# Minibinder design against ribosomal protein bL9

The target is large ribosomal subunit protein bL9 from Alphaproteobacteria.

Target sequence: MDVILLERIAKLGQMGETVKVRDGYARNYLLPTGRALRANAANKARFEAERAVLEARNLERKNEAQKVADVLEGKSFIAVRAAGETGQLYGSVAARDVVEILAAEGFNVGRNQVVLHTPIKTVGLHNVELHLHAEVEITIELNVARTKEEAERQAKGEDLTSADAIYGVDEDALRPEDFFNPDADYDLDDETEEAPEASEEAGEDEDK

Starting binder: GEYLYYEIEAEDSKDLIEEVEEVFGNQEIVDSFFYELYYENDYDDEEEEYIFTFEALGYSYKVRLRRR

Predicted starting complex, target first:
């Protein structure tokens, strides 16, 4: 079956192209979803008569998308999710979750505008691409963390996917050396005579 | 190499479109799903269970489709 594409479709072509496809693909997907028309003389003439209107609406949608893009580009959003001690999520963050997060911040983005190859399964800073329009593509940052406090630490550049980062980065907790001597002005040499926890004989790295 | 595994359950072709859009969300993945299902495999909507694979955005998917 030959069909006229009413929009760009991956693997097929651009708006206005006539492509040959299997009948089942057209009848069960392309035609019911309104993404193509059957290619006959009447529909080709109708498409050409409507081309200027379709192009004008595409430009209007592009301009609207660009306004949203100007606000969203490079912006960071927090997603609080349950995760294990190594940073593996107990679930995942899928495209629909990204839509919900953006909606909570006042941005109406469709699920088909979110490019997320696989669901996000770890804490950390993740770049998510948004295709707001065929000609308007931006990247946002999704800060996935166990708590808002962890998200704030990740935004400052801390890596929370390791057990050491998890144990050593609780800003409200005292470290053992601070507990034993909280007011000390330690100029510990390395770790040659250091806090009990420093262990490296070459000696400097543990005090970082 | 490795497949991402999905099970999709639907009553008819309209329900299938809605379910696949809900599961994947990304239009290019959804388009690739239906390209493989209907264009490459010519899936018969009367089959109660169908297993197929497709590629999208650099990943491989393996899908079990079940009709109710």

Binding was never measured, and every structure and outcome described here is a computer prediction.

Step 1. V30I, in the binder's second helix, leaves predicted affinity about where it was. Valine and isoleucine both rest against the target's Y29, and although the pose shifts, the extra methyl group finds no new partner. The starting design remains the incumbent, the best so far, on which the next mutation is made.

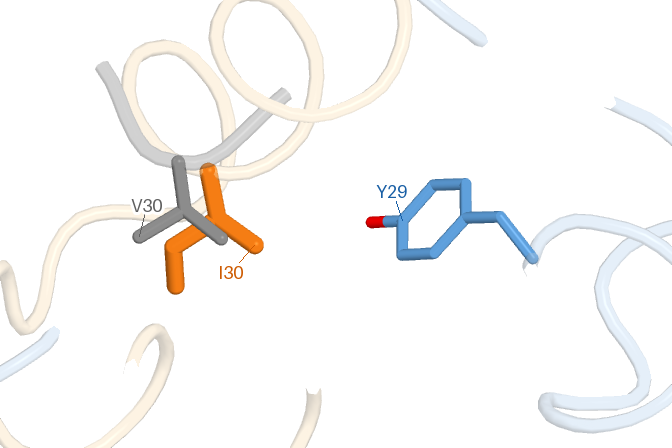
V30I beside target Y29, with the old side chain in gray, the new one in orange and the target in blue. These views use one predicted model apiece and draw its polar contacts as dashes; the text goes by what most predictions agree on, which may be fewer bonds.

Step 2. E55Q, in the binder's second strand, makes no real difference to the prediction. This position hydrogen-bonds to target K11 through its backbone, which probably explains why the side chain's charge is dispensable. E55 stays.

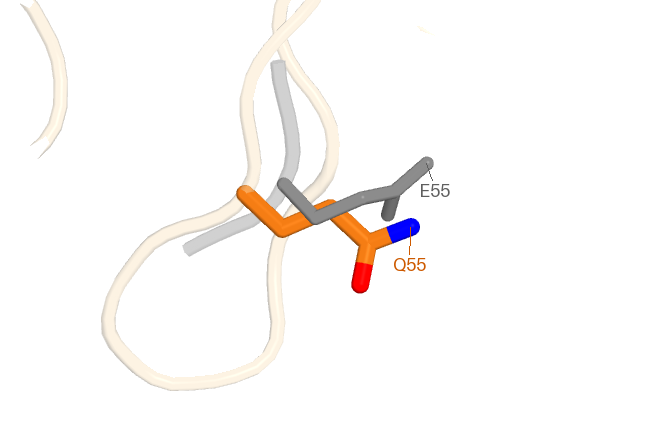
E55Q, with no target residue near enough to draw.

Step 3. The binder loop mutation L57N comes out level with the incumbent. Leucine lies against target V115 and H117, whereas the polar asparagine only grazes them, and the bond from binder E55 to target K11 also disappears. This hydrophobic contact seems to contribute little. The mutation is not kept.

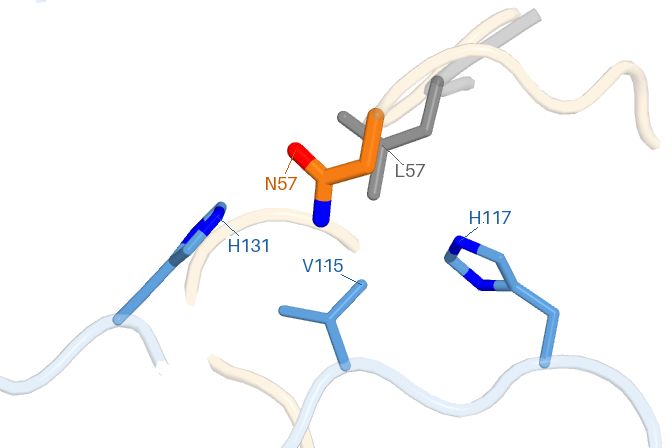
L57N near target V115, H117 and H131.

Step 4. Together, G25P, D42S, L57I and Y59G are expected to reduce affinity. The variant cannot be placed reliably on the target. In the incumbent, loop residue G25 makes a backbone hydrogen bond with target N112, D42 forms a salt bridge with target R22, and L57 and Y59 lie by target H117. Proline restricts the backbone and serine lacks a charge, but no single mutation can be blamed. All are discarded.

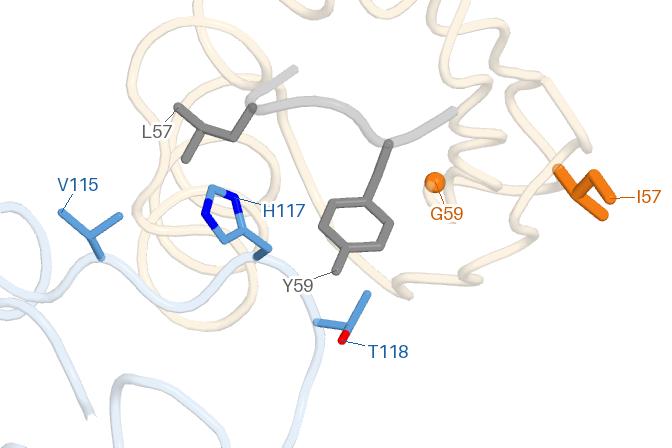
L57I and Y59G laid onto the incumbent's pose, near target V115, H117 and T118.

Step 5. Predicted affinity hardly moves with Y38W, in the binder's second helix. Tyrosine covers target G24, Y25 and N28, and tryptophan reaches Y29 as well. The site appears to accept either ring without rewarding the larger one, so Y38 stays.

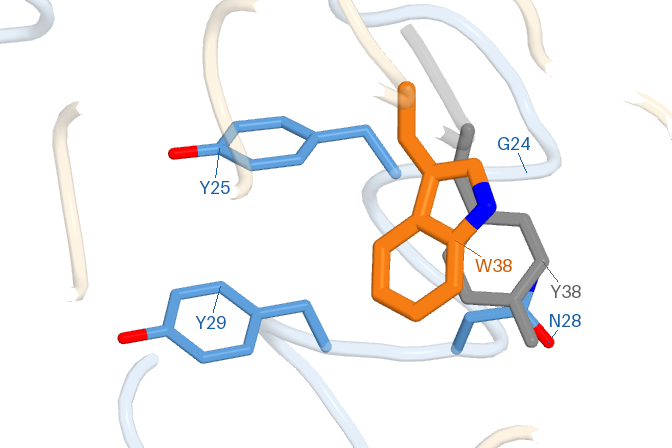
Y38W against target G24, Y25, N28 and Y29.

Step 6. D31L, in the same helix, comes out behind in the prediction. The aspartate hydrogen-bonds to target Y29 and forms a salt bridge with target R35. Leucine can do neither, and the model no longer settles on a binding position. These polar contacts likely anchor the helix, and D31 is retained.

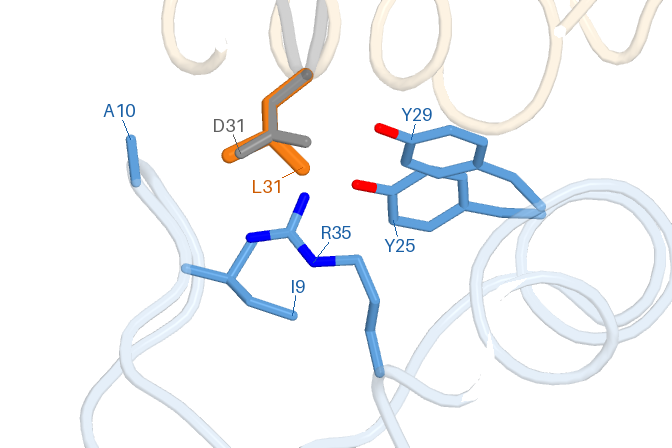
D31L laid onto the incumbent's pose, among target I9, A10, Y25, Y29 and R35.

Step 7. D45P, in the binder loop after the second helix, is expected to enhance affinity. Both aspartate and proline merely brush target N28, so the contacts do not explain the gain. This variant becomes the incumbent.

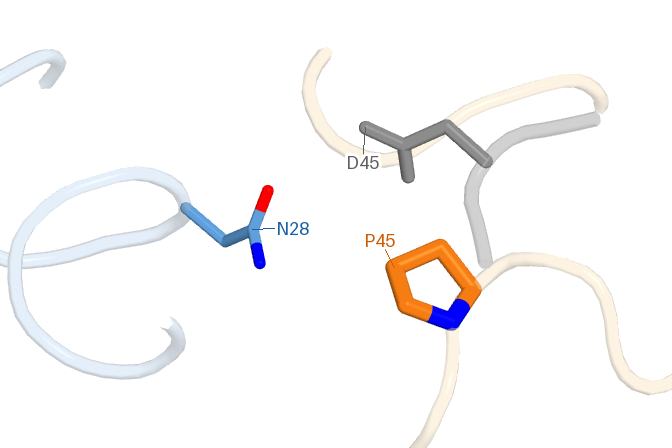
D45P near target N28.

Step 8. With E40R, late in the binder's second helix, the prediction is essentially unchanged. Neither side chain does much more than approach target R22, which may be why reversing the charge is tolerated. A hydrogen bond from binder N26 to the backbone of target N112 is lost at no evident cost. E40 stays.

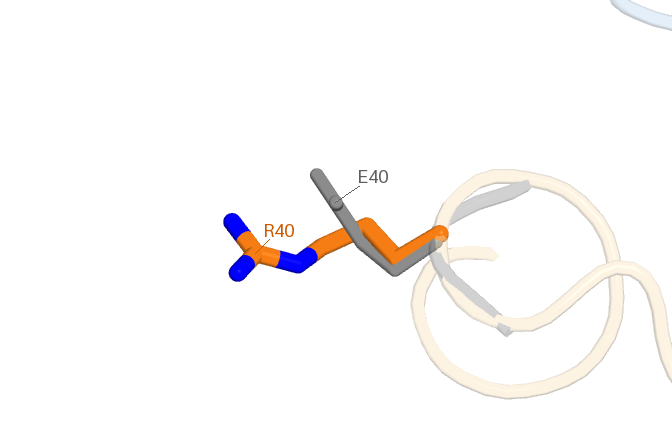
E40R with the incumbent laid onto the new pose and no target residue close enough to show.

Step 9. The combination of E22K, G25E, N26L and I29T falls behind in the prediction. No dependable complex emerges. These mutations span the turn between the binder's helices, where E22 forms a salt bridge with target R111 and N26 bonds to the backbone of target N112, while G25 and I29 make only glancing contact. Lysine might repel R111, or the turn might need its glycine, but the effects cannot be separated. The incumbent stands.

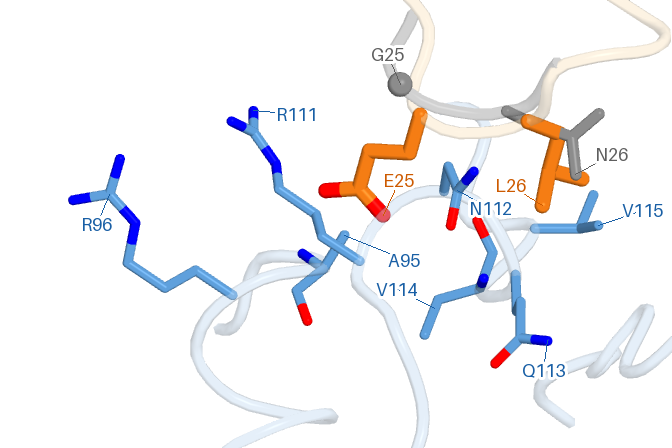
N26L and G25E laid onto the incumbent's pose, near target A95, R96 and R111 through V115.

Step 10. Y61F, in the binder's third strand, is expected to reduce affinity. Tyrosine hydrogen-bonds to target H117, and with phenylalanine the binder's placement becomes uncertain. Since only the hydroxyl is removed, that bond plausibly helps hold this pose. Y61 is kept.

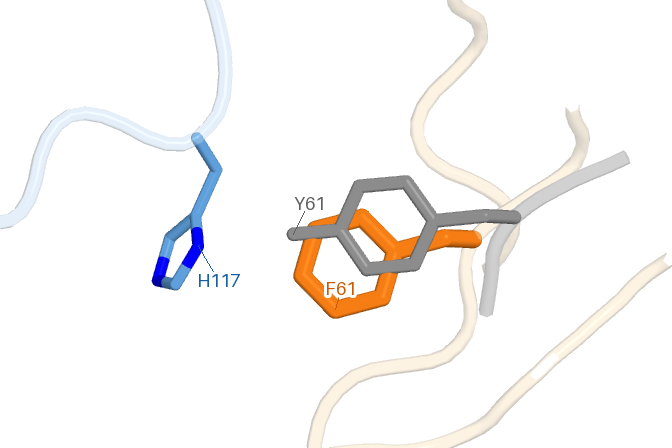
Y61F beside target H117.

Step 11. Y39Q, in the binder's second helix, comes out far ahead in the prediction. Tyrosine sits against target V21 and Y25 and bonds through its backbone to target R22. Glutamine keeps all of this, adds a hydrogen bond to the backbone of R22 and packs against that residue too. The pose shifts, releasing the bond between binder N26 and target N112. A slender polar side chain seems to fit here better than a ring. This is the new incumbent.

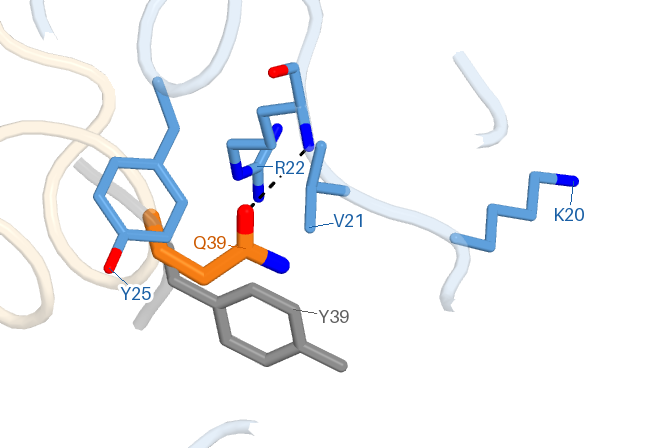
Y39Q among target K20, V21, R22 and Y25.

Step 12. E28D, T53V, L57N and Y59E are jointly expected to enhance affinity. In the binder's second helix, E28 only skims target A10, whereas the shorter aspartate packs against it and forms a salt bridge with target R8. Binder D31 gains contact with A10 too. Position 53 has no lasting target contact either way, and positions 57 and 59 let go of the patch around target H117. The salt bridge is an appealing explanation, but the credit belongs to the set, which is carried forward whole.

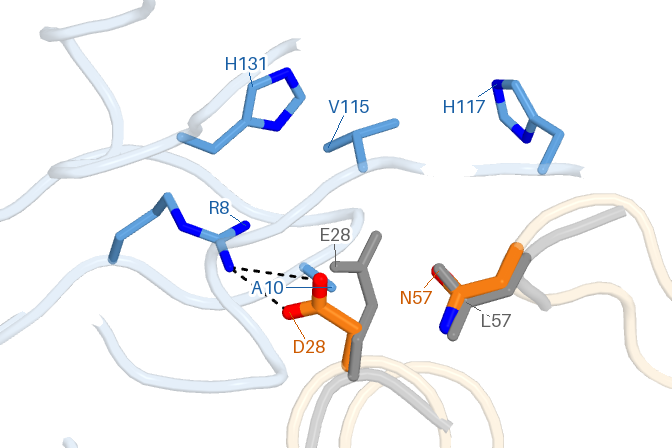
E28D and L57N with target R8, A10, V115, H117 and H131.

Step 13. A variant with D28G, F34W, D42G and E55T comes out behind in the prediction. The glycines give up the salt bridges to target R8 and R22, and binder Q27 and D31 stop hydrogen-bonding to target Y29. W34 still leans on Y29, and T55 adds a hydrogen bond to target K11. The polar losses may outweigh that addition, though no mutation is isolated here. The set is dropped.

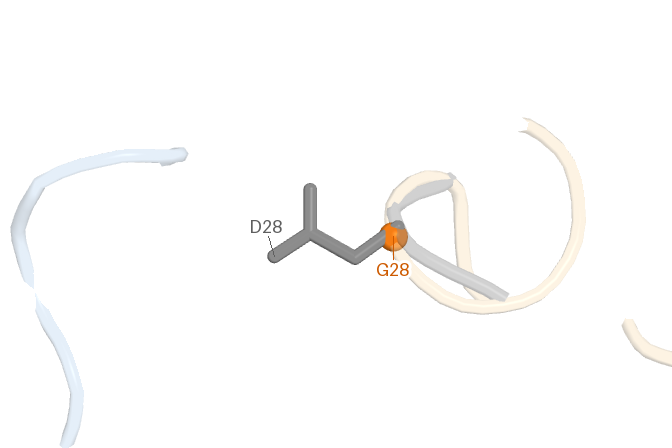
D28G with the incumbent laid onto the new pose and no target residue within drawing range.

Step 14. S13D, Y35Q, Q39E and P45M together are expected to reduce affinity greatly. Binder position 35 loses its packing against target K11, position 45 drifts from target N28, and binder D31 leaves target A10. D13 and E39 preserve their predecessors' contacts. Losing the aromatic ring or adding negative charge could matter, but the contact changes look modest for so large a drop. The incumbent is unchanged.

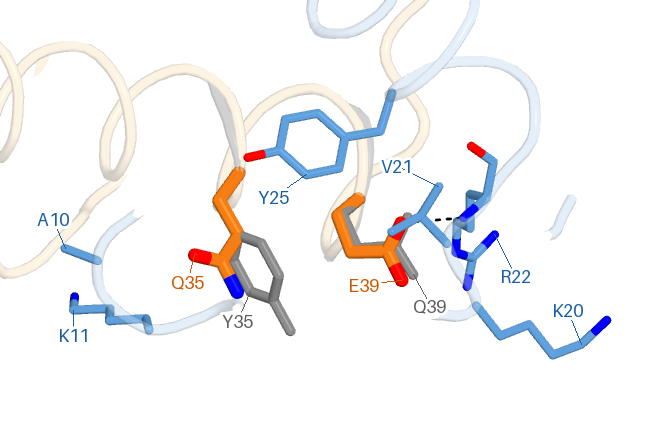
Q39E and Y35Q with the incumbent laid onto the new pose, near target A10, K11, V21, R22 and Y25.

Step 15. P45L ties with the incumbent in the prediction. Leucine, like proline, scarcely reaches target N28. This suggests that the gain in step 7 owes more to removing aspartate than to proline's rigidity. P45 stays.

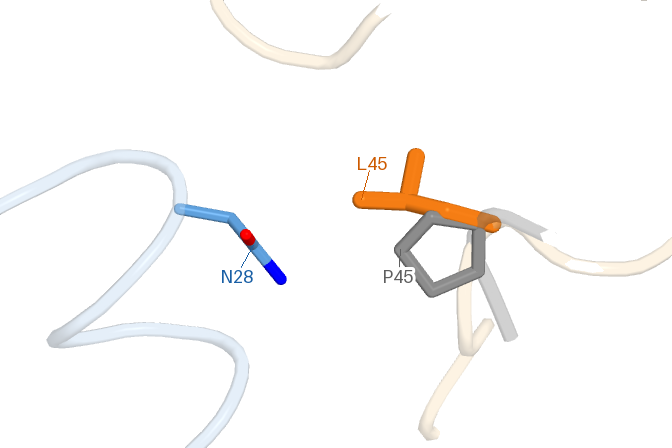
P45L near target N28, with the incumbent laid onto the new pose.

Step 16. I17L, in the binder's first helix, is expected to reduce affinity. Both isomers pack against target Y29 and T33, but binder D31 loses its contact with target A10. The different branching may slightly alter how the helices sit, although the local contacts show no clear cause. I17 is retained.

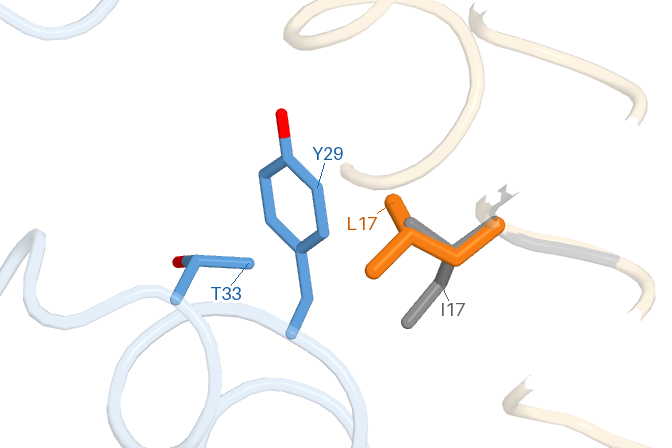
I17L by target Y29 and T33, with the incumbent laid onto the new pose.

Step 17. The prediction puts Q39H behind the incumbent. Histidine keeps the hydrogen bonds to target R22 but no longer packs against it, the pose shifts, and binder D31 parts from target A10. Hydrogen bonding alone therefore seems insufficient, and glutamine's flexible shape probably matters too. Q39 stays.

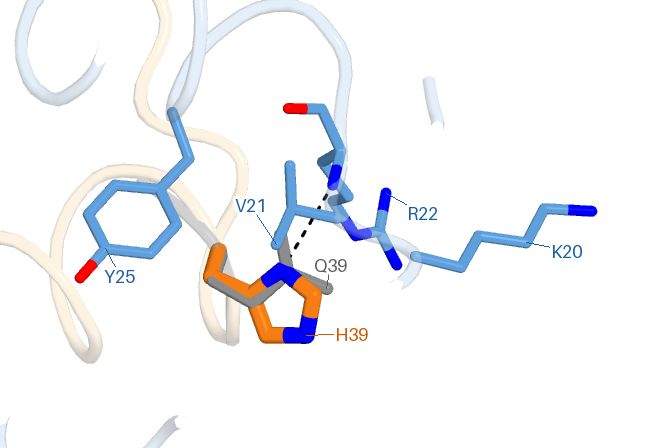
Q39H among target K20, V21, R22 and Y25, with the incumbent laid onto the new pose.

Step 18. D28G by itself is expected to reduce affinity. Glycine loses both the salt bridge to target R8 and the packing on target A10. Binder D31 also comes away from target I9 and A10, and binder E55 loses its bond to target K11. The aspartate appears to secure the binder along this target loop, so it stays.

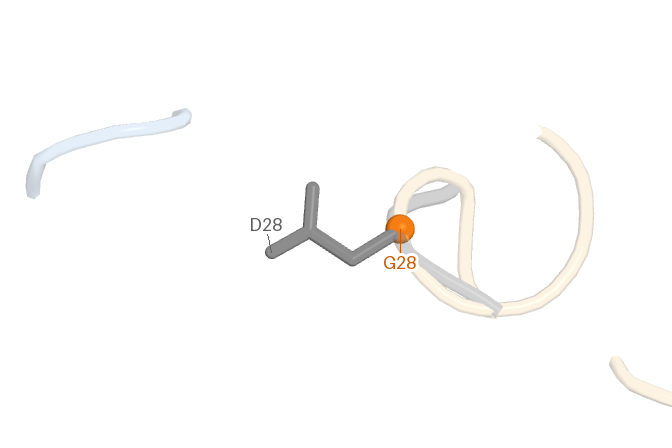
D28G alone, with the incumbent laid onto the new pose and no target residue nearby to draw.

The best design is the incumbent from step 12, carrying E28D, Y39Q, D45P, T53V, L57N and Y59E. It comes out far ahead of the start in the prediction, with a confidently modelled interface.

Final binder: GEYLYYEIEAEDSKDLIEEVEEVFGNQDIVDSFFYELYQENDYDPEEEEYIFVFEANGESYKVRLRRR

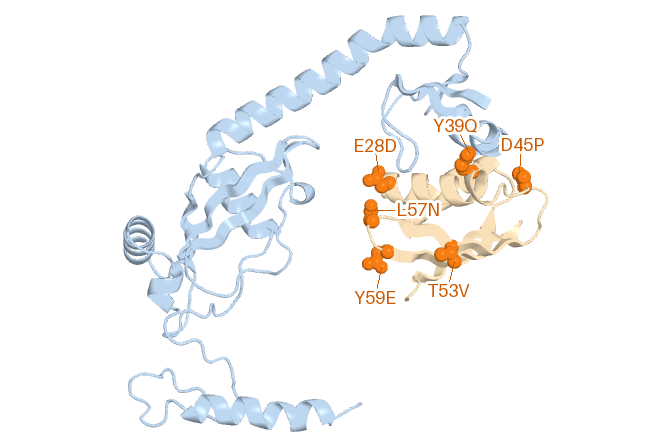
The final complex, with the target in pale blue, the binder in pale orange and the mutated side chains as orange spheres.

The predictions favor a binder that lays its second helix across the target's R8 to K11 loop and V21 to R35 stretch. Target arginines call for acidic partners: binder D28 for R8, D31 for R35 and D42 for R22, with single mutations supporting the first two. Binder position 39 does best with glutamine, which both packs and hydrogen-bonds at target R22. Binder I17, V30 and F34 supply hydrophobic packing around target Y29, while the rings of binder Y35 and Y38 cover target Y25. An uncharged residue is preferred at binder position 45.

The predictions argue against removing the carboxylate at binder position 28 or 31, placing tyrosine or histidine at 39, or using leucine at 17. Extra bulk at 30 or 38 brings no benefit. Packing from 57 and 59 near target H117 appears dispensable, although removing the hydroxyl of binder Y61 is unfavorable in the earlier pose where it is tested.